The target is LolD, the ATP-binding protein of the bacterial lipoprotein-releasing system: MQNTLDPIIAVEGLRKVVRDATGELTILDDIGFTVMAGSSVAIVGASGSGKSTLLGLLAGLDTASSGSVRLFGEDLTRLDEDRRAALRSGRVGFVFQSFQLMPHLTALENVMLPLELRGETQHAVERATELLTRVGLKARTTHYPKHLSGGEQQRVALARAFVSEPDVLFADEPTGSLDAANGEAVINLMFELNRASGATLVLVTHDAELASRCDTTITIEAGRVRAPA

The starting binder is a nanobody: QVQLVETGGGLVQPGGSLRLSCTASGFTFSNSLMNWVRQAPGKGLEWLSSIILATGRTLYADSVKGRFTISRDNAKNTLYLQMNSLQPDDTAVYFCAKTDLVNGVLVREYWGQGTQVTVSS

A model of the two together, with the target as the first chain:
């Protein structure tokens, strides 16, 4: 059992460098911070600041050039992809700006998918239906994504993110593809579901008002954490 | 390294049958979402079928329901597509694809090189 004083996410000296036509480009430079279990943190920055790259590194979707990320006490740099996938399985939820629903699965099937990928079919329909009802989509369970509005698709993505009862939710610009009214509704649902579950929230956004709803804010400028004012 | 290799394509007469195989390596096969997709000459990609390997649940496009059957042998890391009642408009390159999911979220897809199926008298 992890000590409750240990951070659920710990980042030390994190650096990400990519190579383009002009040579090496440093995306993130010497990033360090911690996130405690059950807290919410907003990672804020302008477009191109490296905040989404940072989220991908925290979640183990990408590999750092140097430094370390620990997730659930495990150093991601010591794990191959199968072990990173196993570490995330059932413990991490994702919400992305572009929804990233499987287009050939219904809303219900999309929400069941995290459970099915782990071979957990007992009560999968019941759990997925309950979550779809909670996000206001009880009447839309058999619809495919192409027949859902953007707001409805993001509600499916929220239900999918929470079906495994994750310890950490990663949200990357969750309202970026939505109009203001749908965005507000989706955000309220996200925080309500997160509060009810007690999950740690890592939110990437450029929206300062949205960021202010989190416990702490980390500002990224030109690949570096900005010192507090 | 994810690797997908399709075999079993060829020339077949209308009404005939073929079985395609896709041998997979470089990932945990039994935890994957696997797909068959085809591309007819001058056309875009057409999704045909998917299988959730952990549970065996299958999905089919309307265009192939009743004629095509997706299956797998997890012990051999092999995906199959049994194609029956083939017609000339089934002529295409057939691809095996792995959908890379992170907790149910589509993040990328891996593709084999494809195998040609030609249905012609």
């Amino acid at each position: 059992m992890q000590n409750t004083l240990d951070p659920i996410i710990a980042v030390e000296g994190l650096r990400k460098v990519v190579r383009d036509a002009t040579g090496e480009l440093t995306i993130l430079d010497d990033i360090g911070f911690t996130v405690m279990a059950g807290s919410s943190v907003a990672i804020v920055g302008a477009s191109g600041s490296g905040k989404s790259t940072l989220l991908g590194l925290l979640a183990g979707l990408d590999t750092a050039s140097s430094g370390s990320v620990r997730l659930f006490g495990e150093d991601l740099t010591r794990l191959d992809e199968d072990r990173r996938a196993a570490l995330r399985s059932g413990r991490v939820g994702f919400v992305f700006q572009s929804f990233q629903l499987m287009p050939h699965l219904t809303a219900l099937e999309n929400v069941m998918l995290p459970l099915e990928l782990r071979g957990e079919t007992q009560h999968a329909v019941e759990r997925a239906t309950e979550l779809l009802t909670r996000v206001g989509l009880k009447a839309r369970t058999t619809h495919y994504p192409k027949h859902l509005s953007g707001g409805e698709q993001q509600r499916v993505a929220l239900a999918r993110a929470f079906v495994s009862e994750p310890d950490v939710l990663f949200a990357d610009e969750p309202t970026g593809s939505l109009d203001a009214a749908n965005g507000e509704a989706v955000i309220n649902l996200m925080f309500e579901l997160n509060r009810a579950s007690g999950a740690t929230l890592v939110l990437v956004t450029h929206d300062a008002e949205l960021a202010s709803r989190c416990d702490t804010t980390i500002t990224i400028e030109a690949g570096r954490v900005r010192a507090p004012a | 390294q994810v690797q997908l290799v399709e075999t079993g394509g060829g020339l077949v007469q209308p009404g005939g049958s073929l079985r395609l195989s896709c041998t997979a390596s470089g990932f945990t096969f039994s935890n994957s979402l696997m797909n068959w997709v085809r591309q007819a000459p001058g056309k875009g990609l057409e999704w045909l079928s998917s299988i959730i390997l952990a549970t065996g649940r299958t999905l089919y496009a309307d265009s192939v329901k009743g004629r095509f059957t997706i299956s797998r042998d997890n012990a051999k890391n092999t995906l199959y597509l049994q194609m029956n009642s083939l017609q000339p408009d089934d002529t295409a390159v057939y691809f095996c694809a792995k959908t890379d999911l992170v907790n149910g979220v589509l993040v990328r897809e891996y593709w084999g090189q494809g195998t040609q199926v030609t249905v012609s008298s």

Residues are numbered sequentially along each chain, not by an antibody scheme. All structures and binding outcomes here are computed, and none has been measured.

The nanobody's CDR3 loop lies against a hydrophobic patch formed by target L61, F94 and F96, and also reaches target M102, L113 and L117. CDR2 meets the acidic target residues E109 and E116. CDR1 hydrogen-bonds to target D82, while framework W47 rests against target H104. The starting sequence is our initial running best.

We begin in CDR3 with V105->A, where the valine touches target F94, F96, Q100 and R160. The short version for V105->A: better predicted binding. Alanine keeps only the F96 contact, but binder L106 gains another hydrogen bond to target Q100. A smaller side chain may let the neighboring backbone settle more comfortably. This mutant becomes the running best.

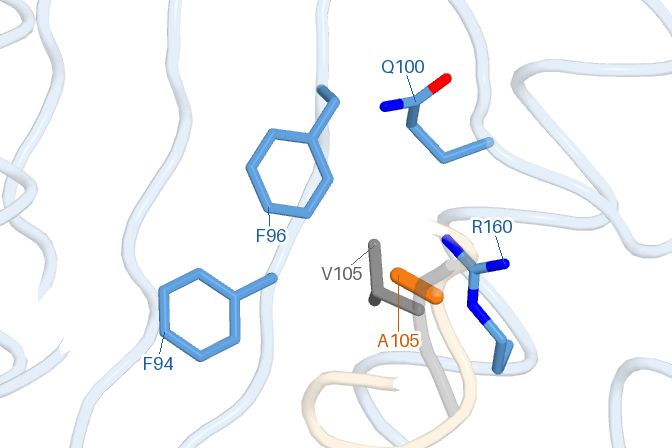
V105->A beside target F94, F96, Q100 and R160, with the old side chain gray, the new one orange and target residues blue. Only one of the repeated predictions is pictured each time, with dashes for its possible hydrogen bonds; the discussion ignores those that don't recur across predictions.

T99->G removes a CDR3 side chain that leans on target M102. Summary for T99->G: a neutral change in the prediction. Glycine makes no steady contact, and binder L106 loses its added hydrogen bond, so the threonine seems dispensable. The running best stands.

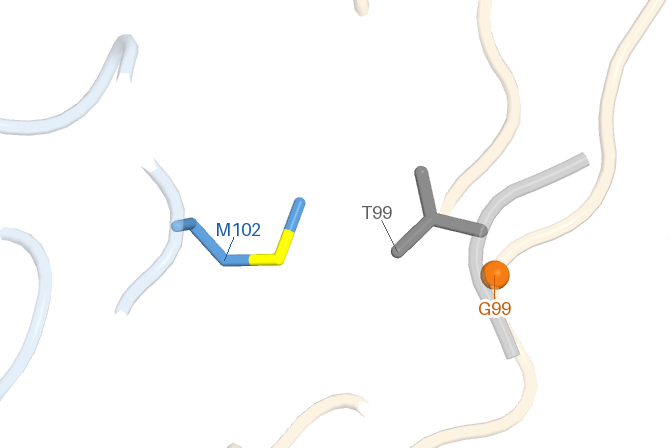
T99->G beside target M102.

L106->W enlarges a CDR3 residue that touches target M102 and forms backbone hydrogen bonds with target Q100. Think of L106->W as neutral for predicted binding. Tryptophan keeps these interactions and also lies against Q100. The backbone probably matters more here than added bulk, and leucine stays.

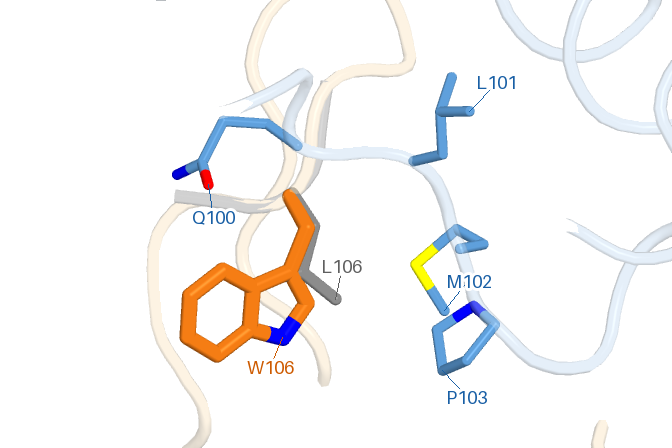
L106->W with target Q100, L101, M102 and P103.

G104->L adds a side chain to the CDR3 glycine whose backbone hydrogen-bonds to target R160. The short version for G104->L: binding is expected to weaken. Leucine reaches target L61, F94 and F96, but binder V102 loses F94 and binder L106 loses its hydrogen bonds to target Q100. The new hydrophobic contacts apparently cost the rest of the loop its fit, and the mutation is dropped.

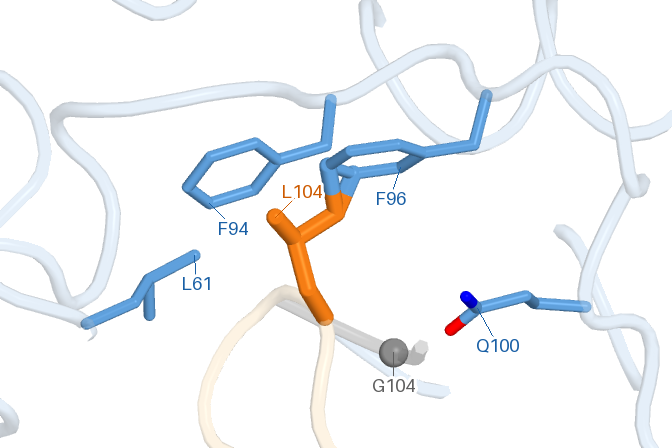
G104->L near target L61, F94, F96 and Q100, with the old binder laid onto the new pose.

L101->F places an aromatic ring where a CDR3 leucine nestles among target M102, L113 and L117. Summary for L101->F: no predicted change. Phenylalanine meets the same partners, while binder T99 loses touch with M102. The ring seems to offer nothing beyond leucine and is not kept.

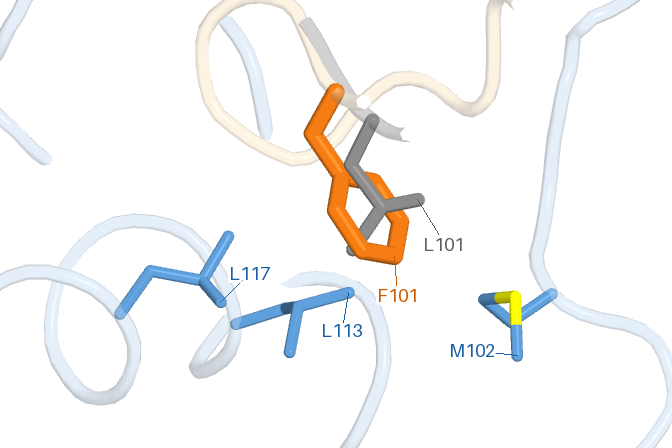
Binder L101->F among target M102, L113 and L117.

L101->M swaps that same leucine for a flexible, unbranched side chain. Think of L101->M as leaving modelled binding about level. Methionine also reaches target M102, L113 and L117, although the bond from binder G104 to target R160 disappears. This spot appears to accept several hydrophobic shapes. The running best keeps leucine.

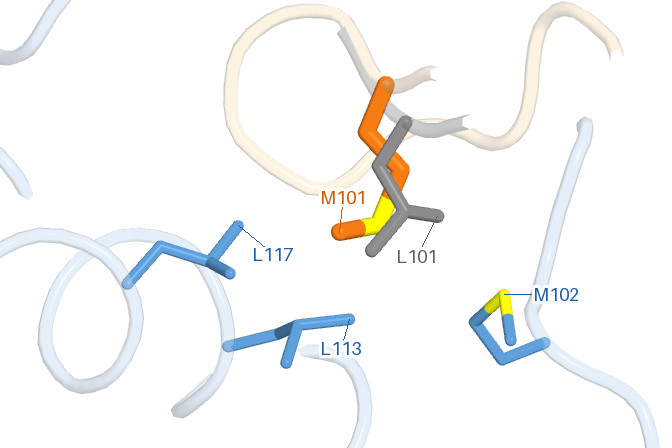
Binder L101->M among target M102, L113 and L117.

The next mutant pairs I52->M with R57->H in CDR2. The isoleucine touches target L113 and E116, and the arginine forms salt bridges with target E109 and E116. The short version for this pair: worse predicted binding. Methionine retains only E116, histidine merely grazes it, and binder L33, T55 and L59 each lose a contact. Removing a positive charge beside the glutamates is a plausible cause, but the two mutations cannot be judged separately. Neither is kept.

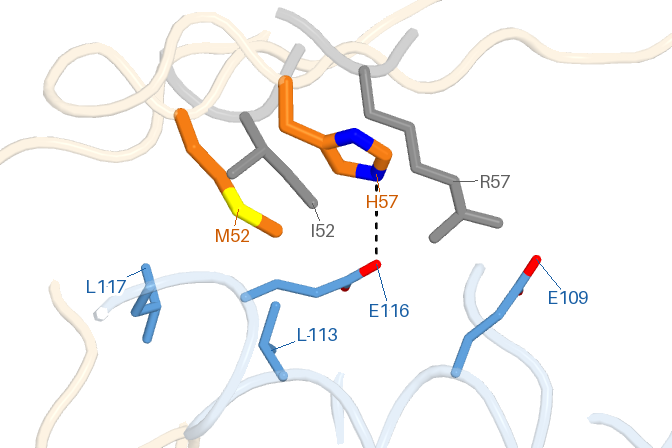
I52->M and R57->H with target E109, L113, E116 and L117.

T28->D replaces the CDR1 threonine that hydrogen-bonds to target D82. Summary for T28->D: computed to be neutral. The aspartate loses the bond and hardly meets D82, as is reasonable for two negative charges. That bond probably contributes little. Threonine remains.

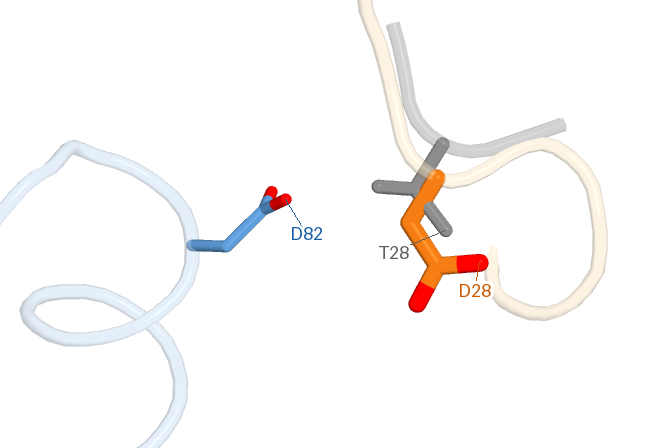
T28->D beside target D82.

T99->A and V102->Y come together in CDR3. In the running best, the threonine contacts target M102, and the valine contacts target L61 and F94. Think of this pair as a predicted upgrade to binding. Alanine holds on to M102, while tyrosine keeps the valine's partners and adds target R88. Binder N103 gains a hydrogen bond to the R88 backbone, and binder T55 reaches target G119. The larger ring may fill the site better, though neither mutation is tested alone. Both enter the running best.

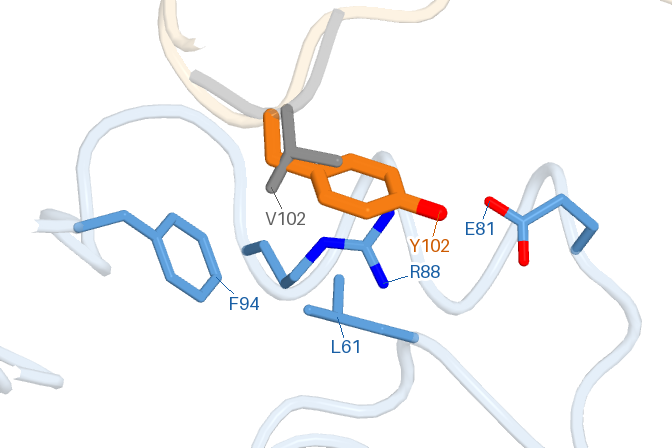
V102->Y with target L61, E81, R88 and F94.

V107->L lengthens a CDR3 residue that only brushes target Q100. The short version for V107->L: binding is predicted to improve. Leucine now touches target L61 and F96, suggesting that the extra length brings the hydrophobic patch within reach. Binder G104 loses its bond to target R160, and binder R57 sits less closely against target E109, though their salt bridge survives. The mutation is carried forward.

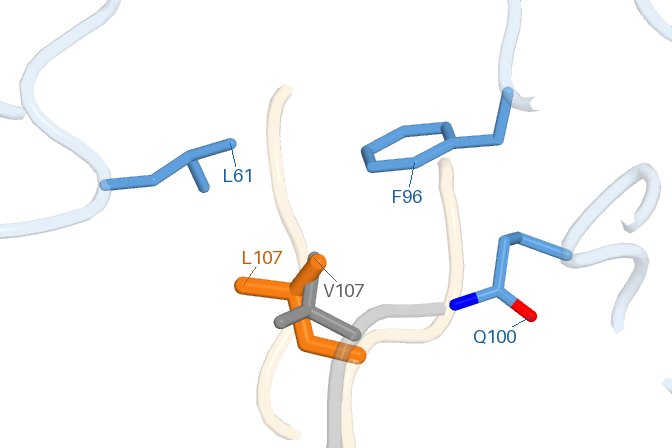
V107->L with target L61, F96 and Q100.

L106->F changes the leucine that lies on target M102 and pairs its backbone with target Q100. Summary for L106->F: a neutral change in modelled binding. Phenylalanine preserves all of this, again suggesting that a ring adds little here. The running best is unchanged.

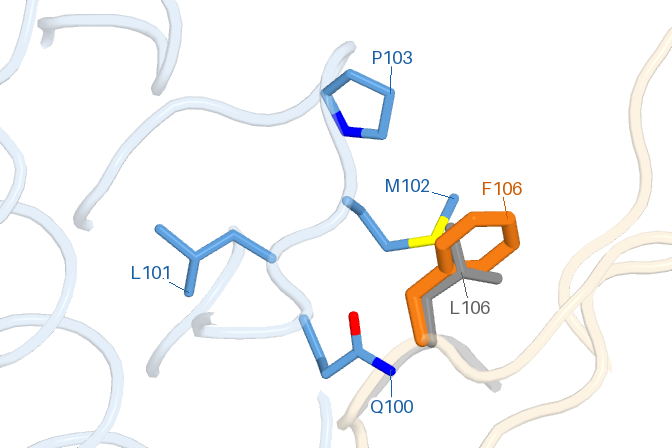
L106->F with target Q100, L101, M102 and P103.

N103->Q and G104->K alter adjacent CDR3 residues. The asparagine hydrogen-bonds to the backbones of target R88 and V92, while the glycine now only skims target Q100, L113, P114, L117 and R160. Think of this pair as a large downgrade to predicted binding. Glutamine loses the asparagine's bonds. Lysine touches target F96, makes a backbone hydrogen bond with target Q100 and forms a salt bridge with target D172, but the pose shifts. Binder A99 and L101 leave target M102, and binder D100 approaches the like-charged target E81. The new salt bridge seemingly cannot repay that disruption, whichever mutation causes it. Both are dropped.

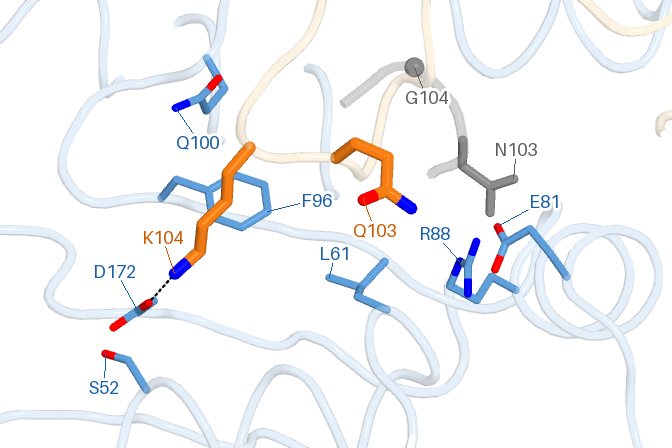
N103->Q and G104->K near target S52, L61, E81, R88, F96, Q100 and D172, with the old binder laid onto the new pose.

I52->F enlarges the CDR2 isoleucine next to target L113 and E116. The short version for I52->F: weaker computed binding. The ring adds target L117, but binder L33 loses target M102 and L113, and binder T55 loses E116. The bulk probably displaces its neighbors, so isoleucine stays.

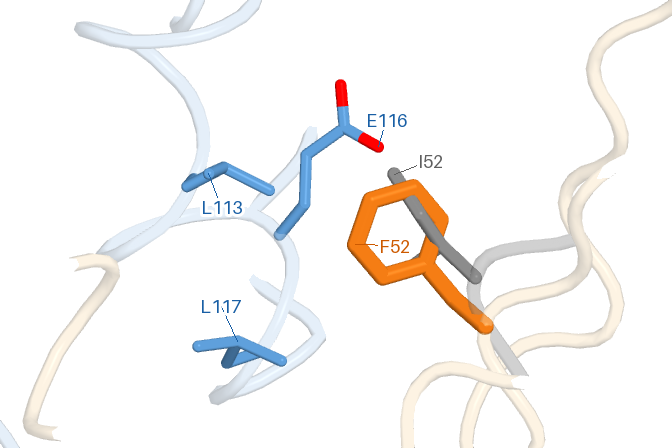
I52->F with target L113, E116 and L117.

G104->D puts an acid in place of the glycine, with its light contacts around target Q100 and R160. Summary for G104->D: a major predicted setback. Aspartate scarcely reaches target Q100 and M102, binder L33, T55 and A99 lose contacts, and binder D100 again nears target E81. As with leucine and lysine, the loop may miss glycine's small size or backbone freedom. Glycine is retained.

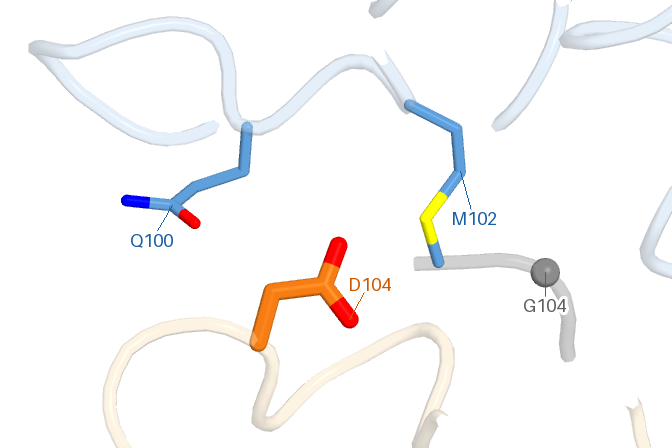
G104->D near target Q100 and M102, with the old binder laid onto the new pose.

Y102->M replaces a tyrosine that, in the running best, touches target A59, L61, R88, V92 and F94 and hydrogen-bonds to the A59 backbone. Think of Y102->M as an expected downgrade to binding. Methionine loses A59 and V92, and binder L107 parts from L61. The ring and its hydroxyl likely provide a fit that methionine cannot, and tyrosine stays.

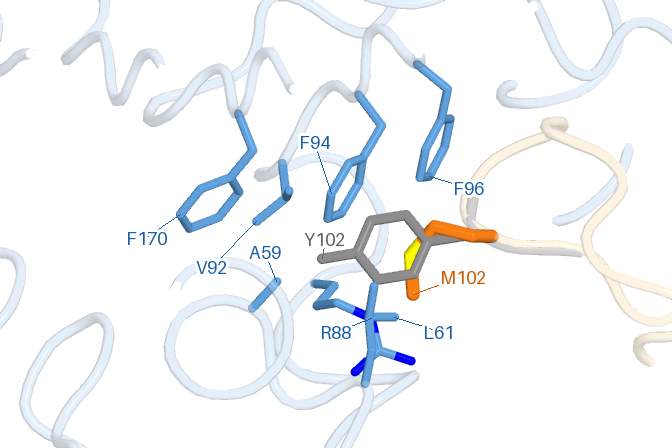
Y102->M with target A59, L61, R88, V92, F94, F96 and F170.

L101->I and L106->I reshape two CDR3 leucines. The first contacts target M102, L113 and L117, and the second contacts target M102 and Q100. The short version for this pair: far worse predicted binding. Binder I106 keeps its interactions, but I101 retains only L117, and binder A99 loses M102. Branching close to the backbone may suit position 101 poorly, although this mutant does not isolate that effect. Neither mutation is kept.

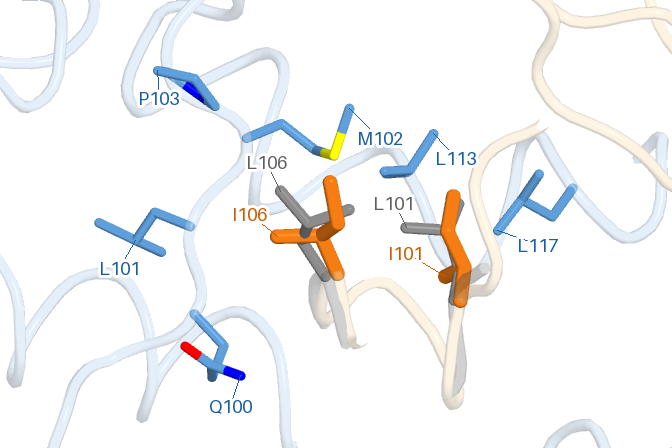
Binder L101->I and L106->I with target Q100, L101, M102, P103, L113 and L117.

The best design overall carries T99->A, V102->Y, V105->A and V107->L, and is predicted to bind far better than the start, with a confidently modelled interface: QVQLVETGGGLVQPGGSLRLSCTASGFTFSNSLMNWVRQAPGKGLEWLSSIILATGRTLYADSVKGRFTISRDNAKNTLYLQMNSLQPDDTAVYFCAKADLYNGALLREYWGQGTQVTVSS

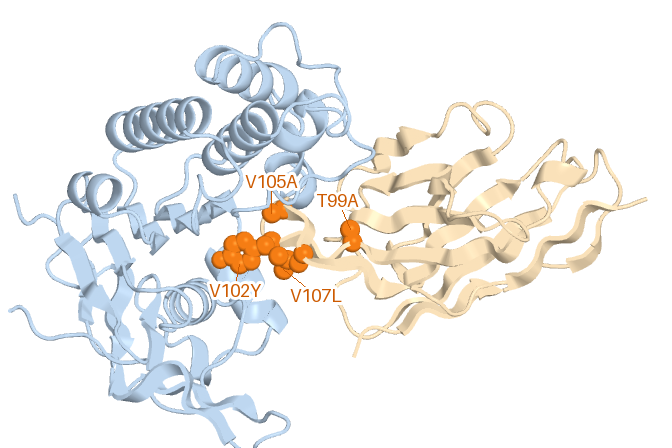
The final complex, with the target pale blue, the binder pale orange and side chains that differ from the start as orange spheres.

Against LolD, the predictions favor a CDR3 that covers the hydrophobic patch while keeping its backbone in place. On the binder, that means tyrosine at 102, a small alanine at 105 and leucine at 107, anchored by hydrogen bonds from N103 and the backbone of 106. Position 99 can be small. Position 101 accepts leucine, methionine or phenylalanine, and 106 accepts leucine or an aromatic ring. In CDR2, the models favor isoleucine at 52 and arginine at 57, facing the target's glutamates.

They disfavor replacing binder G104, adding bulk at 52, trading Y102 for methionine, and placing isoleucine at both 101 and 106. A new contact tends to be a poor bargain when it pulls neighboring residues off target Q100 and M102.